Mutating a nanobody against bacterial ribosomal protein bS20

The starting design was a nanobody that rested its CDR2 and CDR3 loops against a helical surface of bS20, a protein of the bacterial small ribosomal subunit. Every structure and binding effect described here was computed, not measured.

Target sequence: MDRHAQQFKRERQDKKRRERNIAAMSKLRSAVKNVLASSKQDEAEKLYKDAVSIIDKAAGKGLIKKNTAARRKSRITRHLNSLA

Starting design: QVQLVESGGGSVQAGGSLRLSCAASGNTSSLRVMGWFRQGPGKEREGVASIFTSSGITYYTDSVKGRFTISQDNAKNTIYLQMNSLKPEDTAMYFCAGISRYVTMGLDEGDYAYWGRGTQVTVSS

Numbering runs sequentially along each chain, without an antibody scheme. In CDR2, F52 lay against target E45 and Y48, and I57 against target E45, K46 and K49, with hydrogen bonds from S54, S55 and the backbone of T58. In CDR3, Y102 reached from target Q41 and E45 to L80 and N81, while T104 met target K73 and T77, and M105 met target Y48 and V52.

The first step changed binder I to V at position 57 and T to H at position 104, replacing the residues that touched target E45, K46 and K49, and K73 and T77, respectively. The predicted effect was positive, and this became the running best. V57 still touched target K46 and K49, while H104 rested on target T77 and made a backbone hydrogen bond with target Y48. Either mutation could have been responsible.

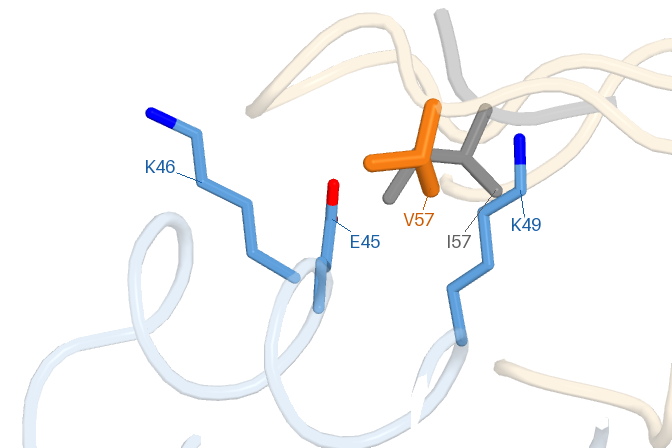
I to V at position 57, with the old side chain in gray, the new one in orange, and target E45, K46 and K49 in blue. In every panel, a dashed line is a polar contact in that particular model; a bond that most other predictions lack is treated as absent in the text.

Next came F to I at position 52 and T to G at position 58. F52 had touched target E45 and Y48, and T58 had a backbone hydrogen bond with target K49. The variant was predicted to bind far worse and was dropped. It could not be placed reliably on the target, perhaps because it lacked the ring or because glycine loosened the backbone.

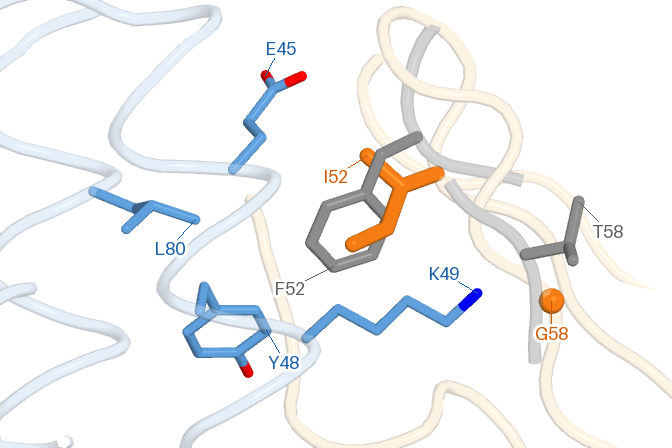
F to I at position 52 and T to G at position 58, with target E45, Y48, K49 and L80.

Step 3 combined V to Y at position 57, R to P at position 101 and M to F at position 105. V57 had contacted target K46 and K49, R101 had grazed target N81, and M105 had leaned on target V52. The predicted effect was strongly negative. No dependable pose emerged; added bulk or a proline constraint on CDR3 may have interfered.

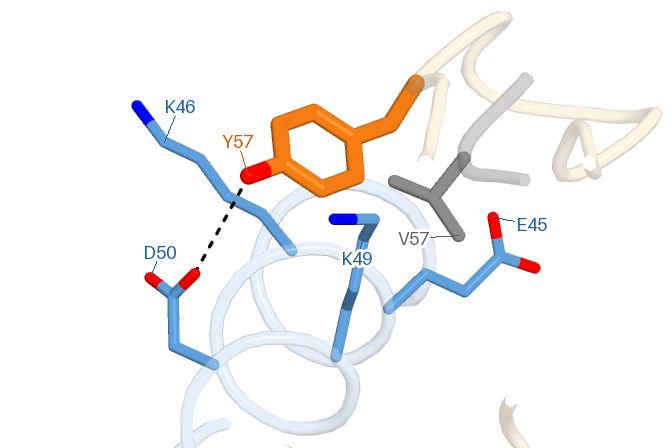
V to Y at position 57, with target E45, K46, K49 and D50.

Step 4 made V to F at position 57, S to D at position 100 and R to L at position 101. V57 and R101 sat as before, and S100 had no stable target contact. Predicted binding was much worse. F57 touched target E45, K46 and K49, L101 touched target N81, and binder S55 lost contact with target K46. These small changes do not readily explain the loss.

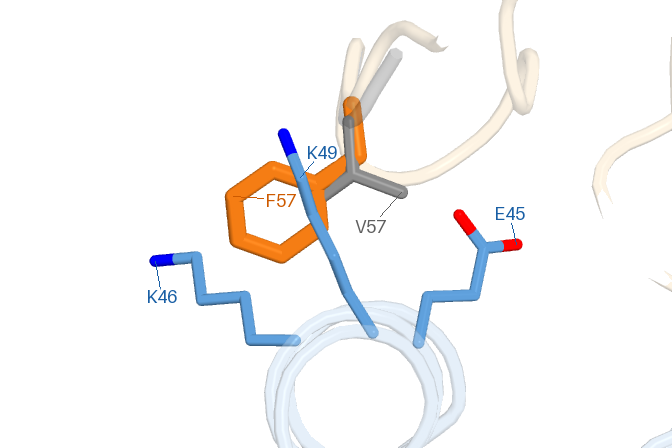
V to F at position 57, with target E45, K46 and K49.

Step 5 brought L to I at position 31, S to Q at position 54 and D to N at position 108. Only S54 had steadily touched the target, at Q41. The variant was predicted to bind better and became the running best. Q54 spread over target Q41, D42 and E45, with a backbone hydrogen bond to E45, and binder R32 gained a hydrogen bond to target Q41. Glutamine's longer polar side chain plausibly suited this patch, although it was not tested alone.

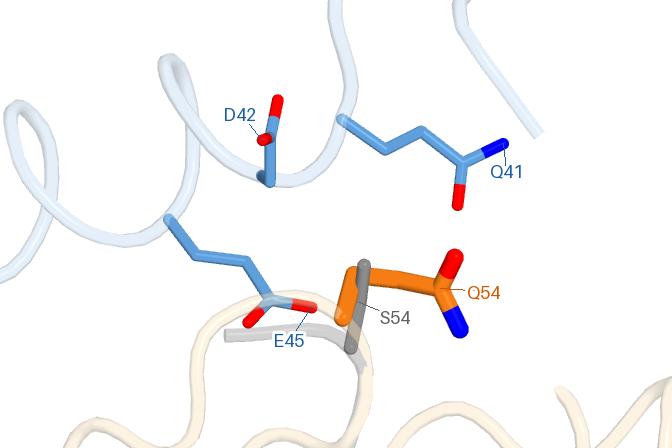
S to Q at position 54, with target Q41, D42 and E45.

In step 6, F to W at position 52 and T to V at position 58 altered the residues contacting target E45, Y48 and K49. The predicted effect was large and negative. Both kept their contacts and W52 also reached target L80, but binder R32 lost its bond to target Q41 and binder M105 left target V52. The larger ring may have disturbed the fit elsewhere.

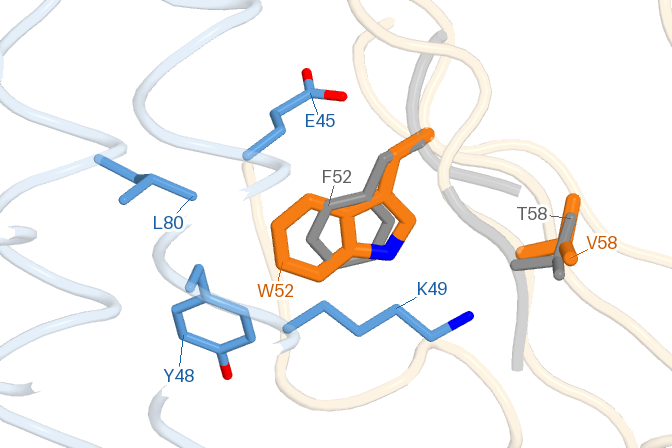
F to W at position 52 and T to V at position 58, with target E45, Y48, K49 and L80.

Step 7 was a single mutation, Y to W at position 102. The tyrosine had hydrogen-bonded to target Q41 and E45 and lain against E45, L80 and N81, with a backbone bond to N81. This design was predicted to bind far worse. Its placement was uncertain, suggesting that the bulkier indole, which lacks a hydroxyl, could not bridge the same residues.

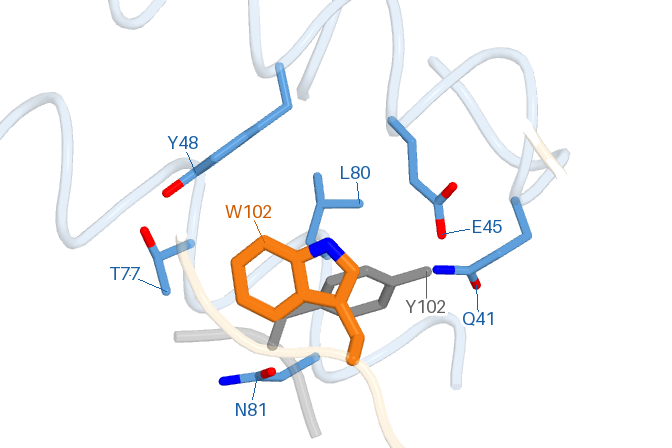
Y to W at position 102, with target Q41, E45, Y48, T77, L80 and N81.

Step 8 joined R to G at position 32, G to M at position 56 and V to D at position 57. R32 had bonded to target Q41, G56 had brushed target E45, and V57 now touched target E45, K46 and K49. The predicted effect was sharply negative. Without a trustworthy pose, the lost arginine, crowding in CDR2 and an acid near target E45 all remained possible causes.

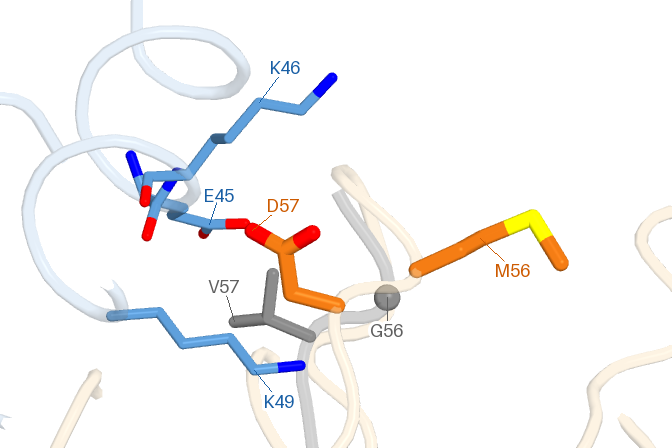
V to D at position 57 and G to M at position 56, with target E45, K46 and K49.

Step 9 paired S to L at position 55 with V to F at position 57. Both old residues had touched target E45 and K46, and the serine had hydrogen-bonded to E45. Binding was predicted to be far worse. The nanobody shifted, putting L55 on target Y48 and F57 on target K49 and V52, while binder F52 lost its contacts. The original fit may have had no room for these larger, nonpolar groups.

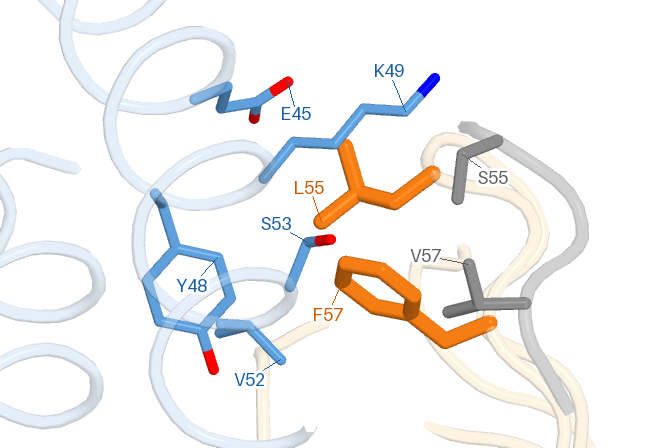
S to L at position 55 and V to F at position 57 near target E45, Y48, K49, V52 and S53, with the old binder overlaid on the new pose.

Step 10 introduced F to Y at position 52, Y to D at position 59 and H to T at position 104. F52 had touched target E45 and Y48, Y59 target K49, and H104 target K73. The predicted effect was negative. Y52 kept its partners, D59 formed a salt bridge with target K49, and T104 contacted target Y48, V52 and K73. Contacts lost at target Q41, D42 and E45 may have outweighed these gains.

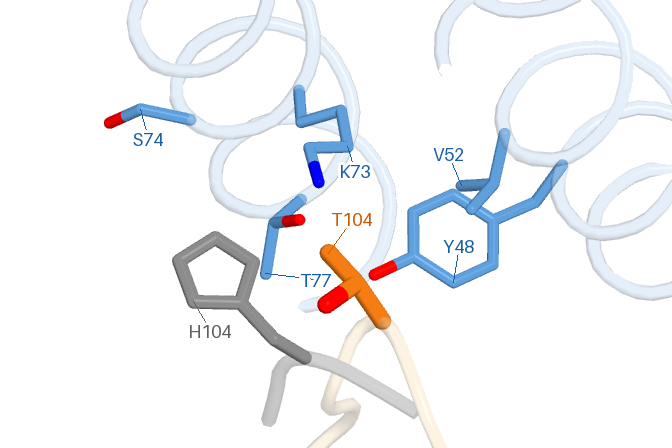
H to T at position 104, with target Y48, V52, K73, S74 and T77.

Step 11 changed I to S at position 99, a CDR3 residue with no lasting target contact. The predicted effect was positive, making this the running best. S99 made no steady contact either, and binder H104 lost its contact with target K73. The interface does not explain the gain, which might reflect a change in loop shape.

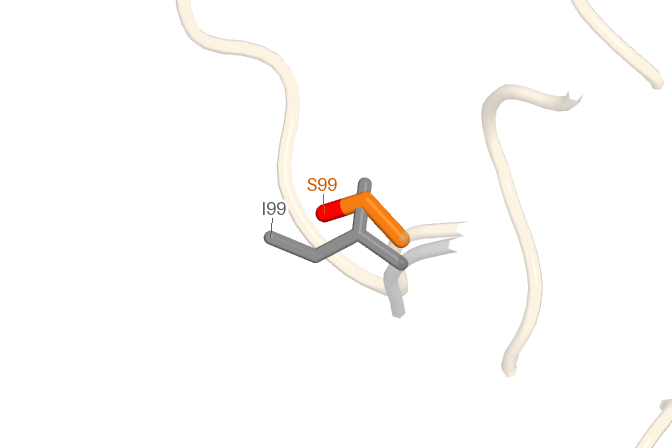
I to S at position 99, with no target residue near enough to draw.

Step 12 tried F to L at position 52, S to Q at position 55 and V to S at position 103. F52 had rested on target E45 and Y48, S55 on target D42, E45 and K46, and V103 had skimmed target Y48 and T77. The variant was predicted to bind worse. In a shifted pose, L52 only grazed target Y48, Q55 touched target Y48 and K49 and bonded to the E45 backbone, and S103 remained marginal. Despite a new salt bridge from binder R32 to target E45, the rearranged CDR2 probably fitted less well.

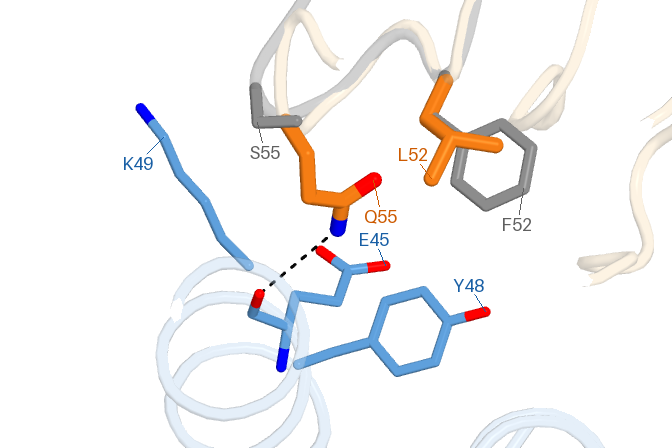
S to Q at position 55 and F to L at position 52 near target E45, Y48 and K49, with the old binder overlaid on the new pose.

Step 13 made Y to H at position 102, V to D at position 103 and M to P at position 105. Y102 had spanned target E45, L80 and N81, V103 had brushed target Y48 and T77, and M105 had touched target V52. A strongly negative effect was predicted. No reliable complex resulted, possibly because both main CDR3 contact residues had been replaced.

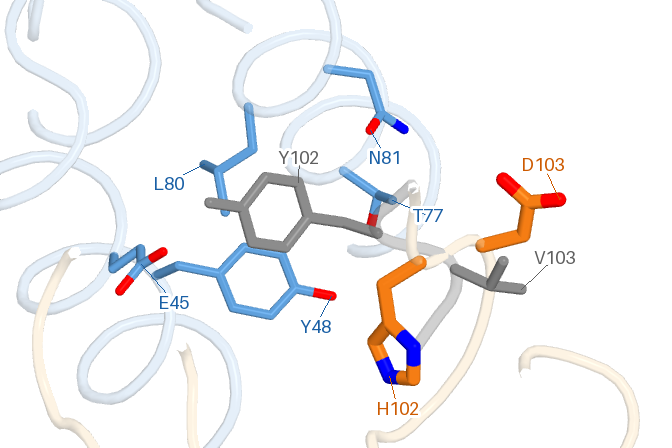
Y to H at position 102 and V to D at position 103, overlaid on the earlier pose, with target E45, Y48, T77, L80 and N81.

In step 14, T to S at position 53 accompanied Y to G at position 102. T53 had only grazed target E45, to which Y102 had hydrogen-bonded. The pair was predicted to bind much worse. The pose was unresolved, with removal of the tyrosine side chain the likelier cause.

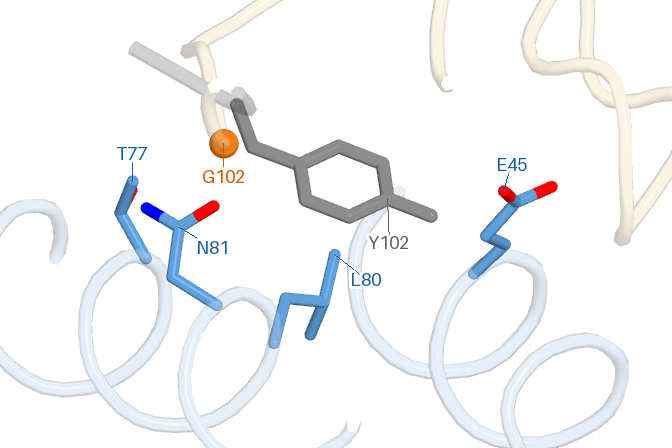
Y to G at position 102, overlaid on the earlier pose, with target E45, T77, L80 and N81.

Step 15 isolated M to P at position 105, where methionine had lain against target V52. The predicted effect was strongly negative. Proline made no stable target contact, and binder V57 lost touch with target E45. Proline probably lacked the reach for this hydrophobic contact and may have bent the loop.

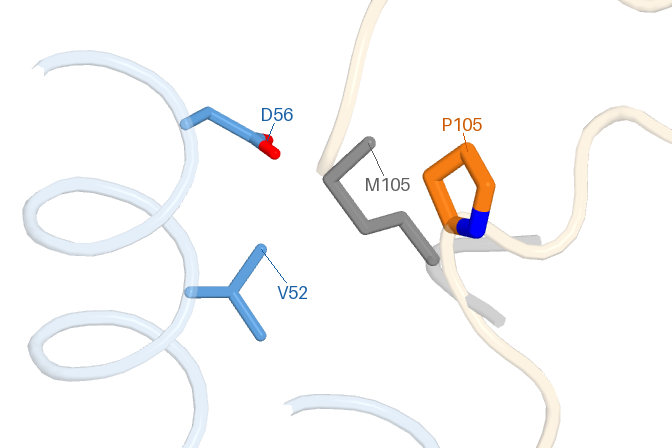
M to P at position 105, with target V52 and D56.

Step 16 combined Q to T at position 54, V to W at position 57 and M to K at position 105. Q54 had touched target Q41 and E45, V57 target E45, K46 and K49, and M105 target V52. Predicted binding was far worse. No convincing pose was found; shorter reach at 54, bulk at 57 or a charge beside target V52 could each have contributed.

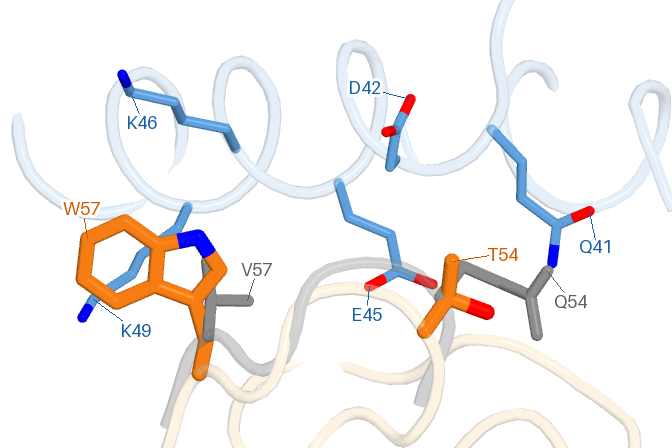
V to W at position 57 and Q to T at position 54, with target Q41, D42, E45, K46 and K49.

Step 17 brought Y to F at position 59, R to Y at position 101 and Y to F at position 102. Y59 had touched target K49, R101 target N81, and Y102 target E45, L80 and N81. This variant was predicted to bind far worse. F59 touched target Y48 and K49, Y101 grazed target N81, and binder Q54 left target E45. F102 kept its packing but lost the hydrogen bond to target E45, which suggests, without isolating it, a role for the hydroxyl.

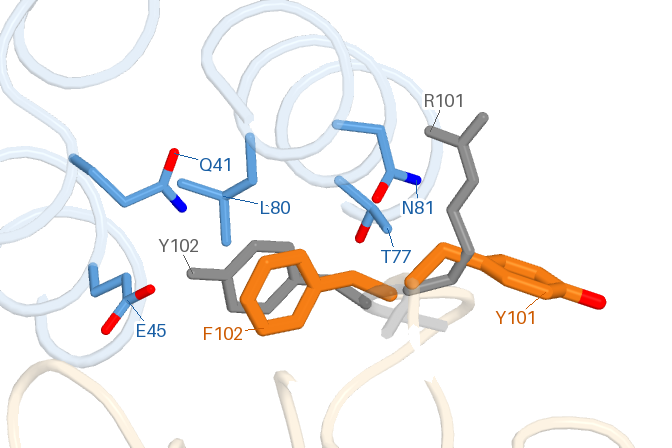
Y to F at position 102 and R to Y at position 101, with target Q41, E45, T77, L80 and N81.

The best design overall came from step 11 and was predicted to bind far better than the start, with a confidently modelled interface. It carried V57 and H104 from step 1, I31, Q54 and N108 from step 5, and S99.

Final design: QVQLVESGGGSVQAGGSLRLSCAASGNTSSIRVMGWFRQGPGKEREGVASIFTQSGVTYYTDSVKGRFTISQDNAKNTIYLQMNSLKPEDTAMYFCAGSSRYVHMGLNEGDYAYWGRGTQVTVSS

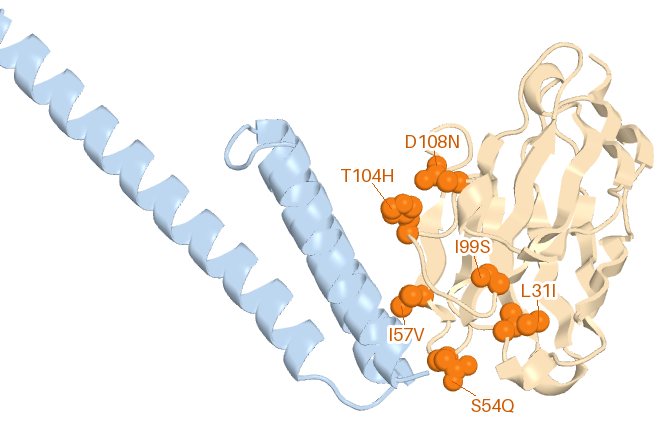
The final complex, with the target in pale blue, the binder in pale orange and side chains that differ from the start as orange spheres.

The predictions favor a binder that surrounds target E45 and extends to target Y48, K49, V52, L80 and N81. The clearest preferences are tyrosine at binder position 102, offering both a ring and a hydroxyl, and a flexible hydrophobic methionine at 105. In CDR2, where mutations always came in groups, they favor phenylalanine at 52, a long polar glutamine at 54, a small hydrogen-bonding serine at 55 and a compact aliphatic residue at 57. Away from the contacts, serine is preferred to isoleucine at 99. The predictions argue against replacing binder F52 or Y102, putting aromatic residues at 57, enlarging 55, or introducing proline at 105.